The target was a DUF386 domain-containing protein from Mycoplasma.

Target sequence: MIVDKIKNMNLYKDINPKLAKAFKWIQQNDLSKFELGKHIIDDDMFFVHRTLEMSKPNDMTCEVHNHYADIHLFKEKEVYGYIPVNYLQQLEPITDYDTAMDVRYYKAKKALGLVEIEPDNFMLFLPNEIHCPGIVSFSEQYQNNKLISKYILKVKMN

Starting nanobody: QVQLQESGGGSVQAGGSLKLSCAASGRPLSELVIGWFRQAPGQDREFVATIIRSGITVYADSVKGRFTISRDNAKNTGYLQMNSLKPEDTAVYYCAANFRGVVETEDEFDYWGQGTQVTVSS

This is the structural model for those sequences.
């Protein structure tokens, strides 16, 4: 898991050539122009704009991908549950791996930490890394804000 | 995994009402976001309504005030109450579900029923 400012993305370009291309695409495009849904970019990349139900810190739905990296982008503050990859065997699987969707879901009652993300940041999740998005913060627990907009660039890493 | 089966479709005259049911098996419905989508002949499938796990509901503009989505977790069944039906509501109605918490993006619903036909005659 990488968390950094969008202006610092090029520090991570050498992880994989497909990520270098993805970072260039992000710097060249306005997220506000993308309607809800899936937007194909090329053979290795697609962009998703979706509405997501937020989770409580003690009842998180987490996901793992086997082939795609996730680059998460933000228009508002969001909290993620941090769970290191070596903790995966301690999580309760909800589903089998879905090869068509490249996903397995896990239930988590506790994260190692909570990470608050600012709108000028990005998050990178490599394949096999765990992500637990959309966690309700302490300051928001008494608000009707149970839904959040998500902006995700999906990059096939093989 | 999750299996979904719709029922309650049929034919009705304009202004009439129908109630669709979505029976789920394999997992508790309480763990899922439940949605309804529809596809008219020659059209793309479109979002109708969603109920999230916390009970918040979201509706397409075309059905607001006429349709009500609900669920009974004890019966493991979702419902779509359709009132004041119009000929434009004629479609195959699909129940769908996901674990992700996705509200309305069709491509991100993991599980789908086979669909039930609703026909509204003028």
């Amino acid at each position: 898991m990488i968390v950094d400012k969008i202006k610092n993305m090029n520090l991570y370009k050498d992880i994989n050539p497909k990520l270098a291309k993805a970072f260039k695409w992000i710097q060249q495009n306005d997220l506000s122009k993308f309607e809800l849904g899936k937007h194909i970019i090329d053979d290795d990349m697609f962009f998703v704009h979706r509405t997501l139900e937020m989770s409580k810190p003690n009842d998180m739905t987490c996901e793992v991908h086997n082939h795609y990296a996730d680059i998460h982008l933000f228009k508002e503050k969001e909290v993620y549950g941090y769970i290191p990859v070596n903790y995966l065997q301690q999580l309760e699987p909800i589903t089998d791996y879905d090869t068509a969707m490249d996903v397995r879901y896990y239930k988590a009652k506790k994260a190692l930490g909570l990470v608050e993300i600012e709108p000028d940041n990005f998050m990178l999740f490599l394949p096999n890394e765990i992500h637990c998005p959309g966690i309700v913060s302490f300051s928001e627990q008494y608000q009707n804000n149970k839904l959040i907009s998500k902006y995700i660039l999906k990059v096939k890493m093989n | 995994q999750v299996q979904l089966q719709e029922s309650g479709g049929g034919s009705v005259q304009a202004g009439g009402s129908l109630k669709l049911s979505c029976a789920a098996s394999g997992r508790p419905l309480s763990e899922l976001v439940i949605g309804w989508f529809r596809q008219a002949p020659g059209q793309d499938r479109e979002f109708v309504a969603t109920i999230i796990r916390s009970g918040i509901t979201v509706y397409a503009d075309s059905v607001k005030g006429r349709f009500t989505i609900s669920r009974d977790n004890a019966k493991n069944t979702g419902y779509l109450q359709m009132n004041s039906l119009k000929p434009e509501d004629t479609a195959v109605y699909y129940c769908a579900a996901n674990f992700r918490g996705v509200v309305e993006t069709e491509d991100e619903f993991d599980y789908w029923g086979q669909g039930t036909q609703v026909t509204v005659s003028s």

All structures and outcomes here were computed, so better and worse refer to predictions rather than measured affinities.

## Round 1: CDR2 and CDR3

The nanobody's first swaps were I56K, T105S, D107N and D110E. I56 had grazed target K146 and L147, T105 had rested on target G37, and D107 had brushed target K38 and M101. D110 had hydrogen-bonded to target Y105, near the like charge of target D98.

Computed binding was about unchanged, and the starting design remained the reference. K56 settled against target L147, S105 lost steady contact, and E110 touched target Y105 without the hydrogen bond. Small gains and losses may have cancelled.

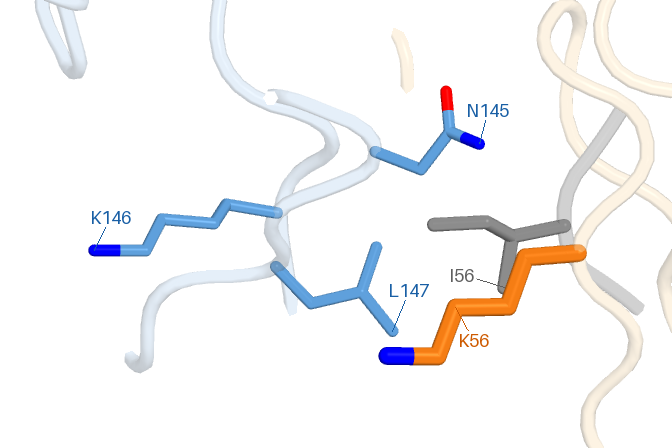
I56K beside target N145, K146 and L147, with the old side chain gray, the new one orange and the target blue. Only one of the repeated predictions is pictured each time, with dashes for its possible hydrogen bonds; the discussion ignores those that don't recur across predictions.

## Round 2: Arginines to methionines

R27M replaced an arginine lying against target I94, and R100M one that salt-bridged to target E63 and hydrogen-bonded to target Y105.

The variant ranked far worse and could not be placed reliably. Methionine cannot form the salt bridge, a plausible cause, though R27M may have contributed.

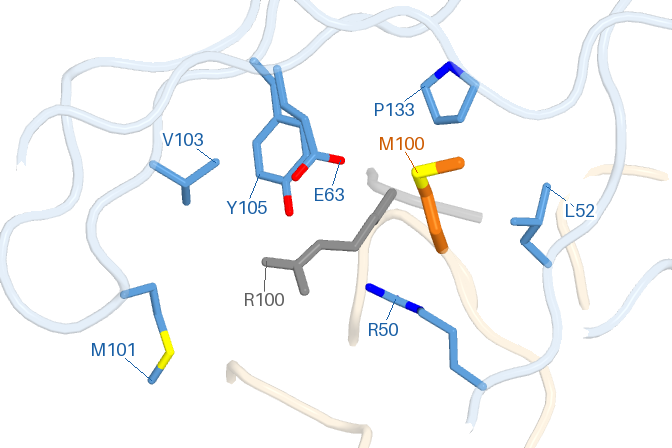
R100M among target R50, E63 and Y105.

## Round 3: Positions 53 and 99

Next came R53Q and F99I. R53 had made a salt bridge to target E53 and a hydrogen bond to target T61, while F99 had nestled against target I94, T95 and Y105.

Computed binding went down sharply, leaving no trustworthy pose. Losing the charge, the broad aromatic face or both could account for it.

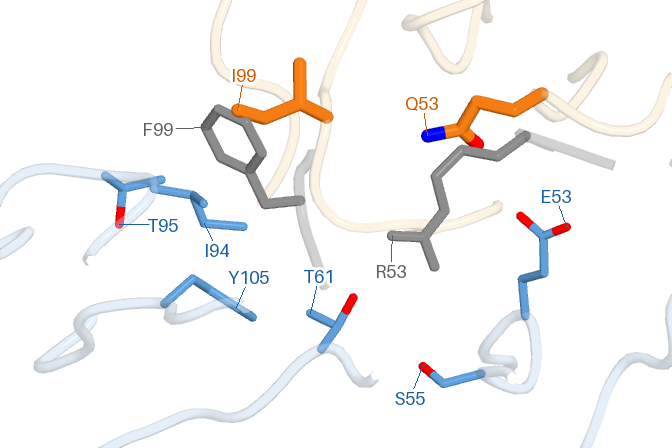
R53Q and F99I with target E53, T61, I94 and Y105.

## Round 4: Aromatics near target E53

R53Y was paired with G101F. Both old residues had held target E53, the arginine through its salt bridge and the glycine through a hydrogen bond between backbones.

These swaps were expected to hurt badly. No convincing complex emerged, perhaps because the rings crowded the site while the charge pair was lost.

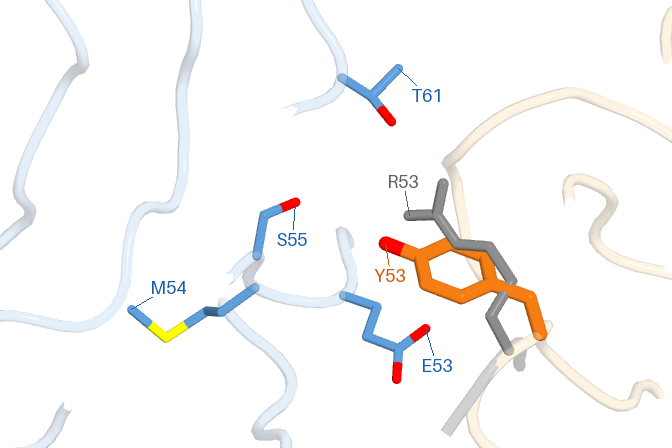
R53Y near target E53, M54, S55 and T61.

## Round 5: Positions 53 and 108

R53Y returned alongside E108P. The old residues had formed salt bridges with target E53 and R50, respectively.

The design ranked far worse, with its placement uncertain. Neither replacement carried a charge, and proline may also have distorted CDR3.

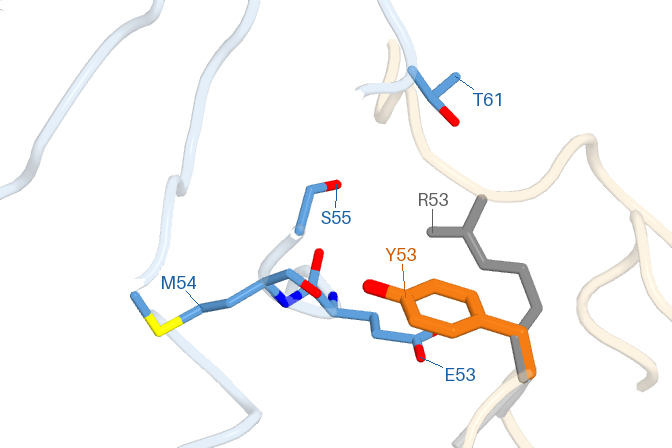
R53Y laid onto the reference pose, beside target E53 and T61.

## Round 6: Larger side chains

The swaps were E31W, V58L, V103Y and D110F. E31 and V58 had only skimmed target I94 and L147, respectively. Binder V103 had lain against target T51 and L52, bonding to the former's backbone, and D110 had engaged target Y105.

Computed binding fell steeply. Added bulk was a possible cause, but without a dependable pose no single swap could be blamed.

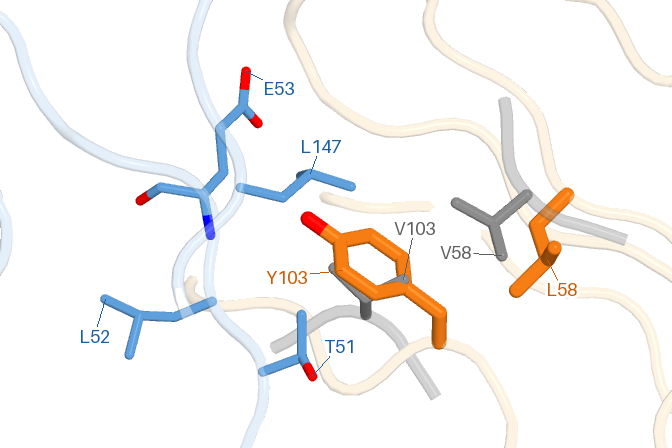
V103Y and V58L with target T51, L52 and L147.

## Round 7: The end of CDR3

E108D shortened the acid paired with target R50, and Y111K replaced a ring that had grazed target T95.

This variant ranked better and became the reference. D108 kept the salt bridge, while K111 made no lasting contact. Binder V103 now reached target L147, and D110 met target M101. The shorter acid may have seated the loop more snugly, although its effect was not separated from that of Y111K.

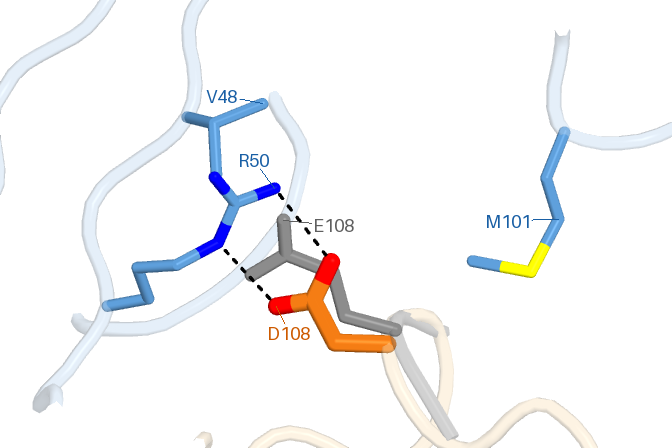
E108D beside target V48, R50 and M101.

## Round 8: Shifting the charge

V33R, V102I, D108N and D110N came together. V33 had brushed target E53, V102 had leaned on target R50, and D108 had salt-bridged to that arginine. D110 had sat against target M101, near target D98.

The set was expected to hurt severely and gave no reliable pose. Neutralizing the partner of target R50 was one likely cost.

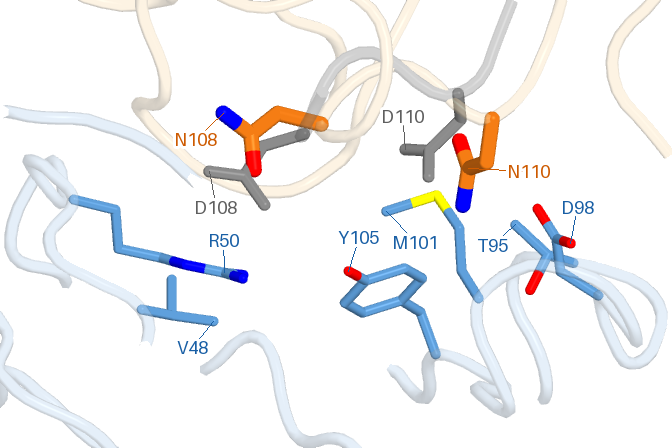
D108N and D110N with target R50, D98 and M101.

## Round 9: Phenylalanines in CDR3

G101F changed the glycine bonded to the backbone of target E53, and T105F a threonine then touching target L36 and R50.

Computed binding went down. F101 pressed against target L52 and E53 but lacked the backbone bond, and F105 met target G37. Neighbouring binder residues lost contacts, suggesting that the rings had nudged the loop out of place.

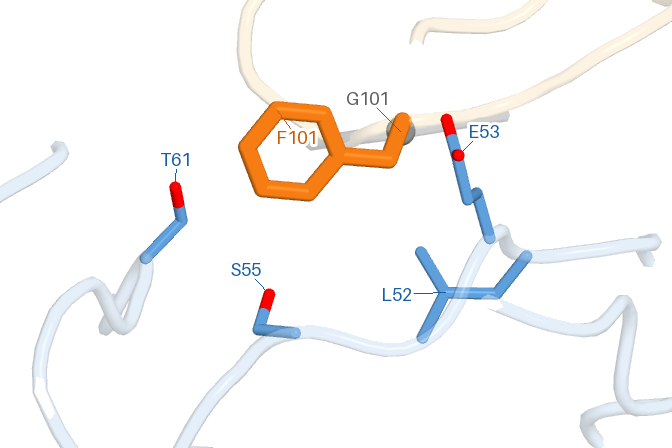
G101F beside target L52 and E53.

## Round 10: Tyrosines in CDR3

Here the swaps were V103Y and D110Y. Binder V103 had bonded to the backbone of target T51 and touched target L147, while D110 had contacted target M101.

The pair ranked far worse. The pose shifted, with Y103 hydrogen-bonding to target R50 and Y110 meeting target T95. Binder R100 found new partners but lost its salt bridge to target E63, probably a poor trade.

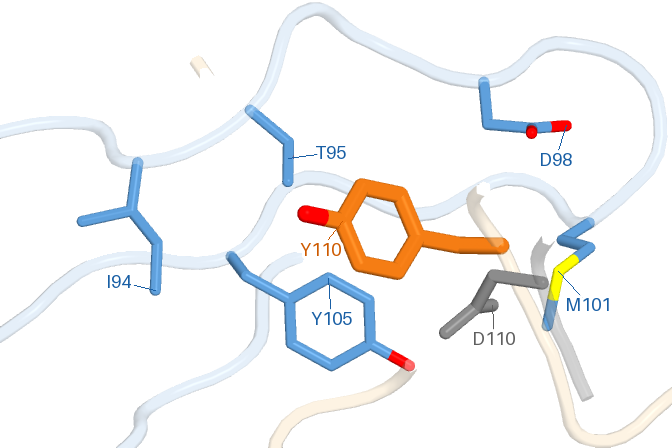
D110Y among target T95, D98, M101 and Y105.

## Round 11: Smaller residues in CDR2

I52T and S54G both lay beside target E53, which I52 had rested against and S54 had hydrogen-bonded.

Computed binding went up, and both swaps entered the reference. T52 added a hydrogen bond to target E53, G54 kept the backbone bond, and binder I56 settled onto target L147. A small hydroxyl-bearing residue plausibly suited the acidic neighbour better than isoleucine, though glycine's flexibility may also have mattered.

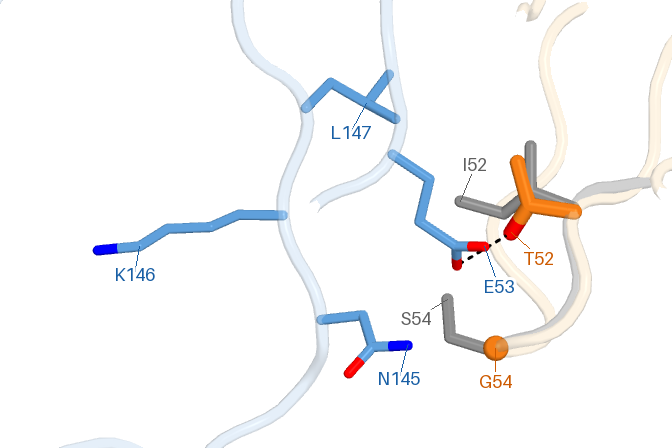
I52T and S54G with target E53 and L147.

## Round 12: Mid-CDR3 and position 55

The swaps were G55A, V102T, T105I and E106A. G55 had skimmed target E53, V102 had touched target R50, T105 had lain on target L36, and E106 had lacked a steady partner.

The combination was expected to help and became the reference. I105 fitted against target G37 and R50, while the other swapped positions kept their roles. Better nonpolar contact there may have outweighed the loss of binder V103's backbone bond to target T51 and E104's contact with target L36, but no swap was tested alone.

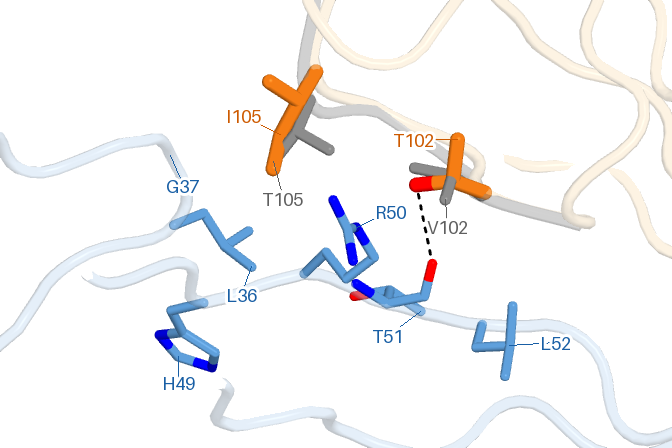
T105I and V102T near target L36, G37 and R50.

## Round 13: Positions 52, 101, 107 and 109

T52V and G101E replaced residues hydrogen-bonded to target E53. They came with D107S and F109W, at positions that had lightly touched target M101.

The result ranked far worse, with no credible placement. Valine lacked the hydroxyl, and the new glutamate may have repelled target E53.

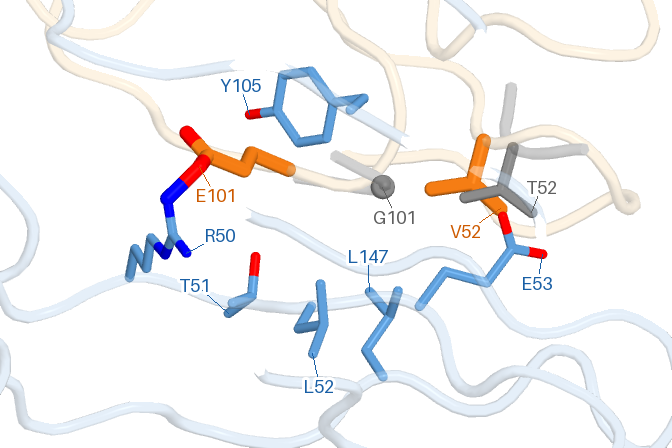
G101E and T52V with target L52, E53 and L147.

## Round 14: Asparagines in CDR3

G101N altered the backbone partner of target E53, and D107N an acid in glancing contact with target K38 and M101.

Computed binding dropped. N101 kept the backbone bond and touched target L52 and E53, but binder R53 traded its salt bridge from target E53 to target D59, and R100 sat less closely against target E63. Since D107N had been part of the neutral set in round 1, crowding at 101 seemed the likelier cause.

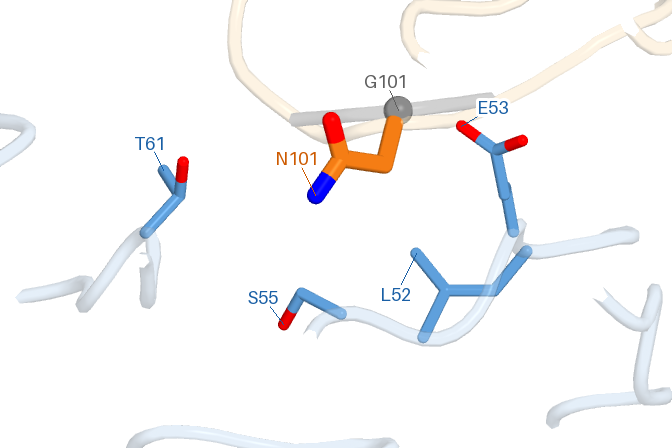
G101N beside target L52, E53 and T61.

## Round 15: Positions 103 and 109

V103E was combined with F109M. The valine had rested on target T51, and the phenylalanine had just reached target M101.

The pair was expected to hurt greatly. E103 contacted target L147 instead, and M109 had no stable partner. These modest contact changes did not explain so large a drop.

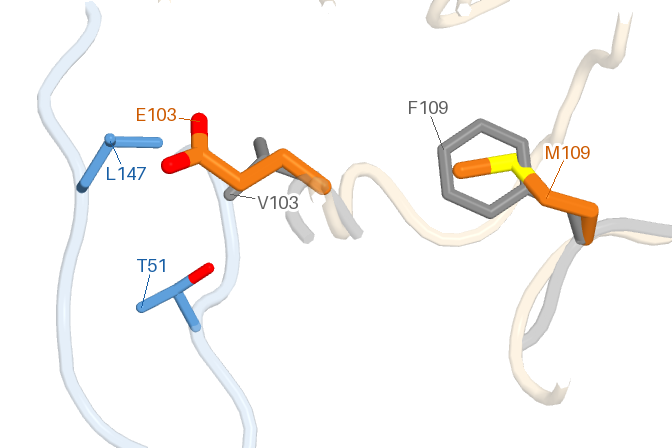
V103E and F109M with target T51 and L147.

## Round 16: Positions 52, 54, 100 and 102

T52M and G54L changed residues bonded to target E53, while R100T and T102Q changed residues lying against target R50. R100 had also touched target L52 and Y105 and salt-bridged to target E63.

Computed binding went far down, and the pose was unresolved. Losing the arginine while enlarging the CDR2 residues probably disrupted both loops' contacts.

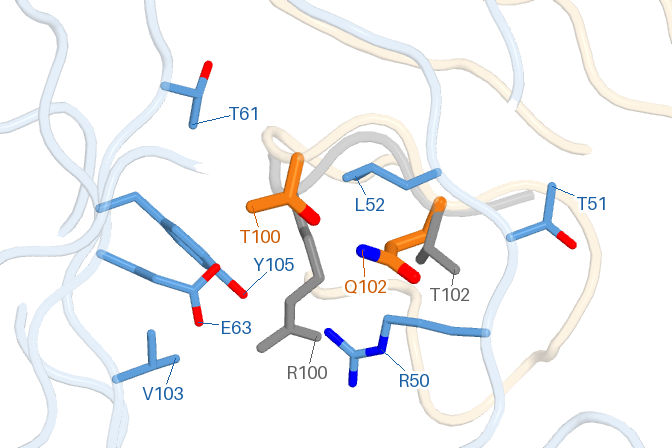
R100T and T102Q among target R50, L52, E63 and Y105.

## What the predictions favored

The round 12 design was the best overall and ranked far better than the start, with a confidently predicted interface. It carried I52T, S54G, G55A, V102T, T105I, E106A, E108D and Y111K.

Final sequence: QVQLQESGGGSVQAGGSLKLSCAASGRPLSELVIGWFRQAPGQDREFVATITRGAITVYADSVKGRFTISRDNAKNTGYLQMNSLKPEDTAVYYCAANFRGTVEIADDFDKWGQGTQVTVSS

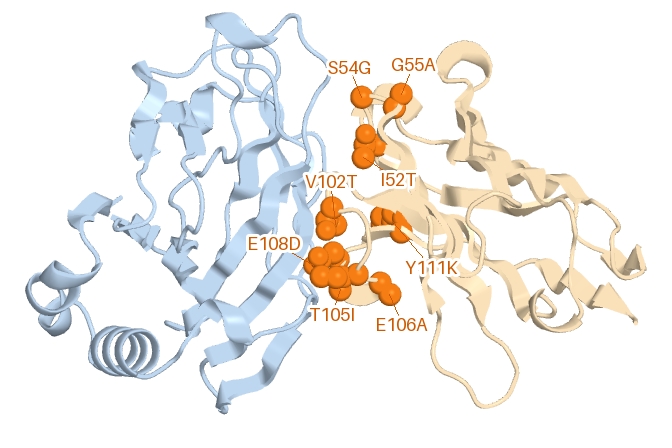
The final complex, with the target pale blue, the binder pale orange and side chains that differ from the start as orange spheres.

Because swaps always came in groups, preferences at single positions remained inferences. The predictions favored complementary charges: binder R53 against target E53, binder R100 against target E63, and an acid at 108, aspartate in the best design, against target R50. Around target E53 they favored small residues offering side-chain or backbone hydrogen bonds, namely binder T52, G54 and G101.

Nonpolar contacts completed the modelled interface, with binder F99 on target I94, T95 and Y105, binder I56 on target N145 to L147, binder V103 on target T51, and binder I105 on target G37 and R50. The predictions disfavored designs that neutralized the salt bridges, gave binder position 101 a side chain, put tyrosine or glutamate at 103, or placed an aromatic ring at 110.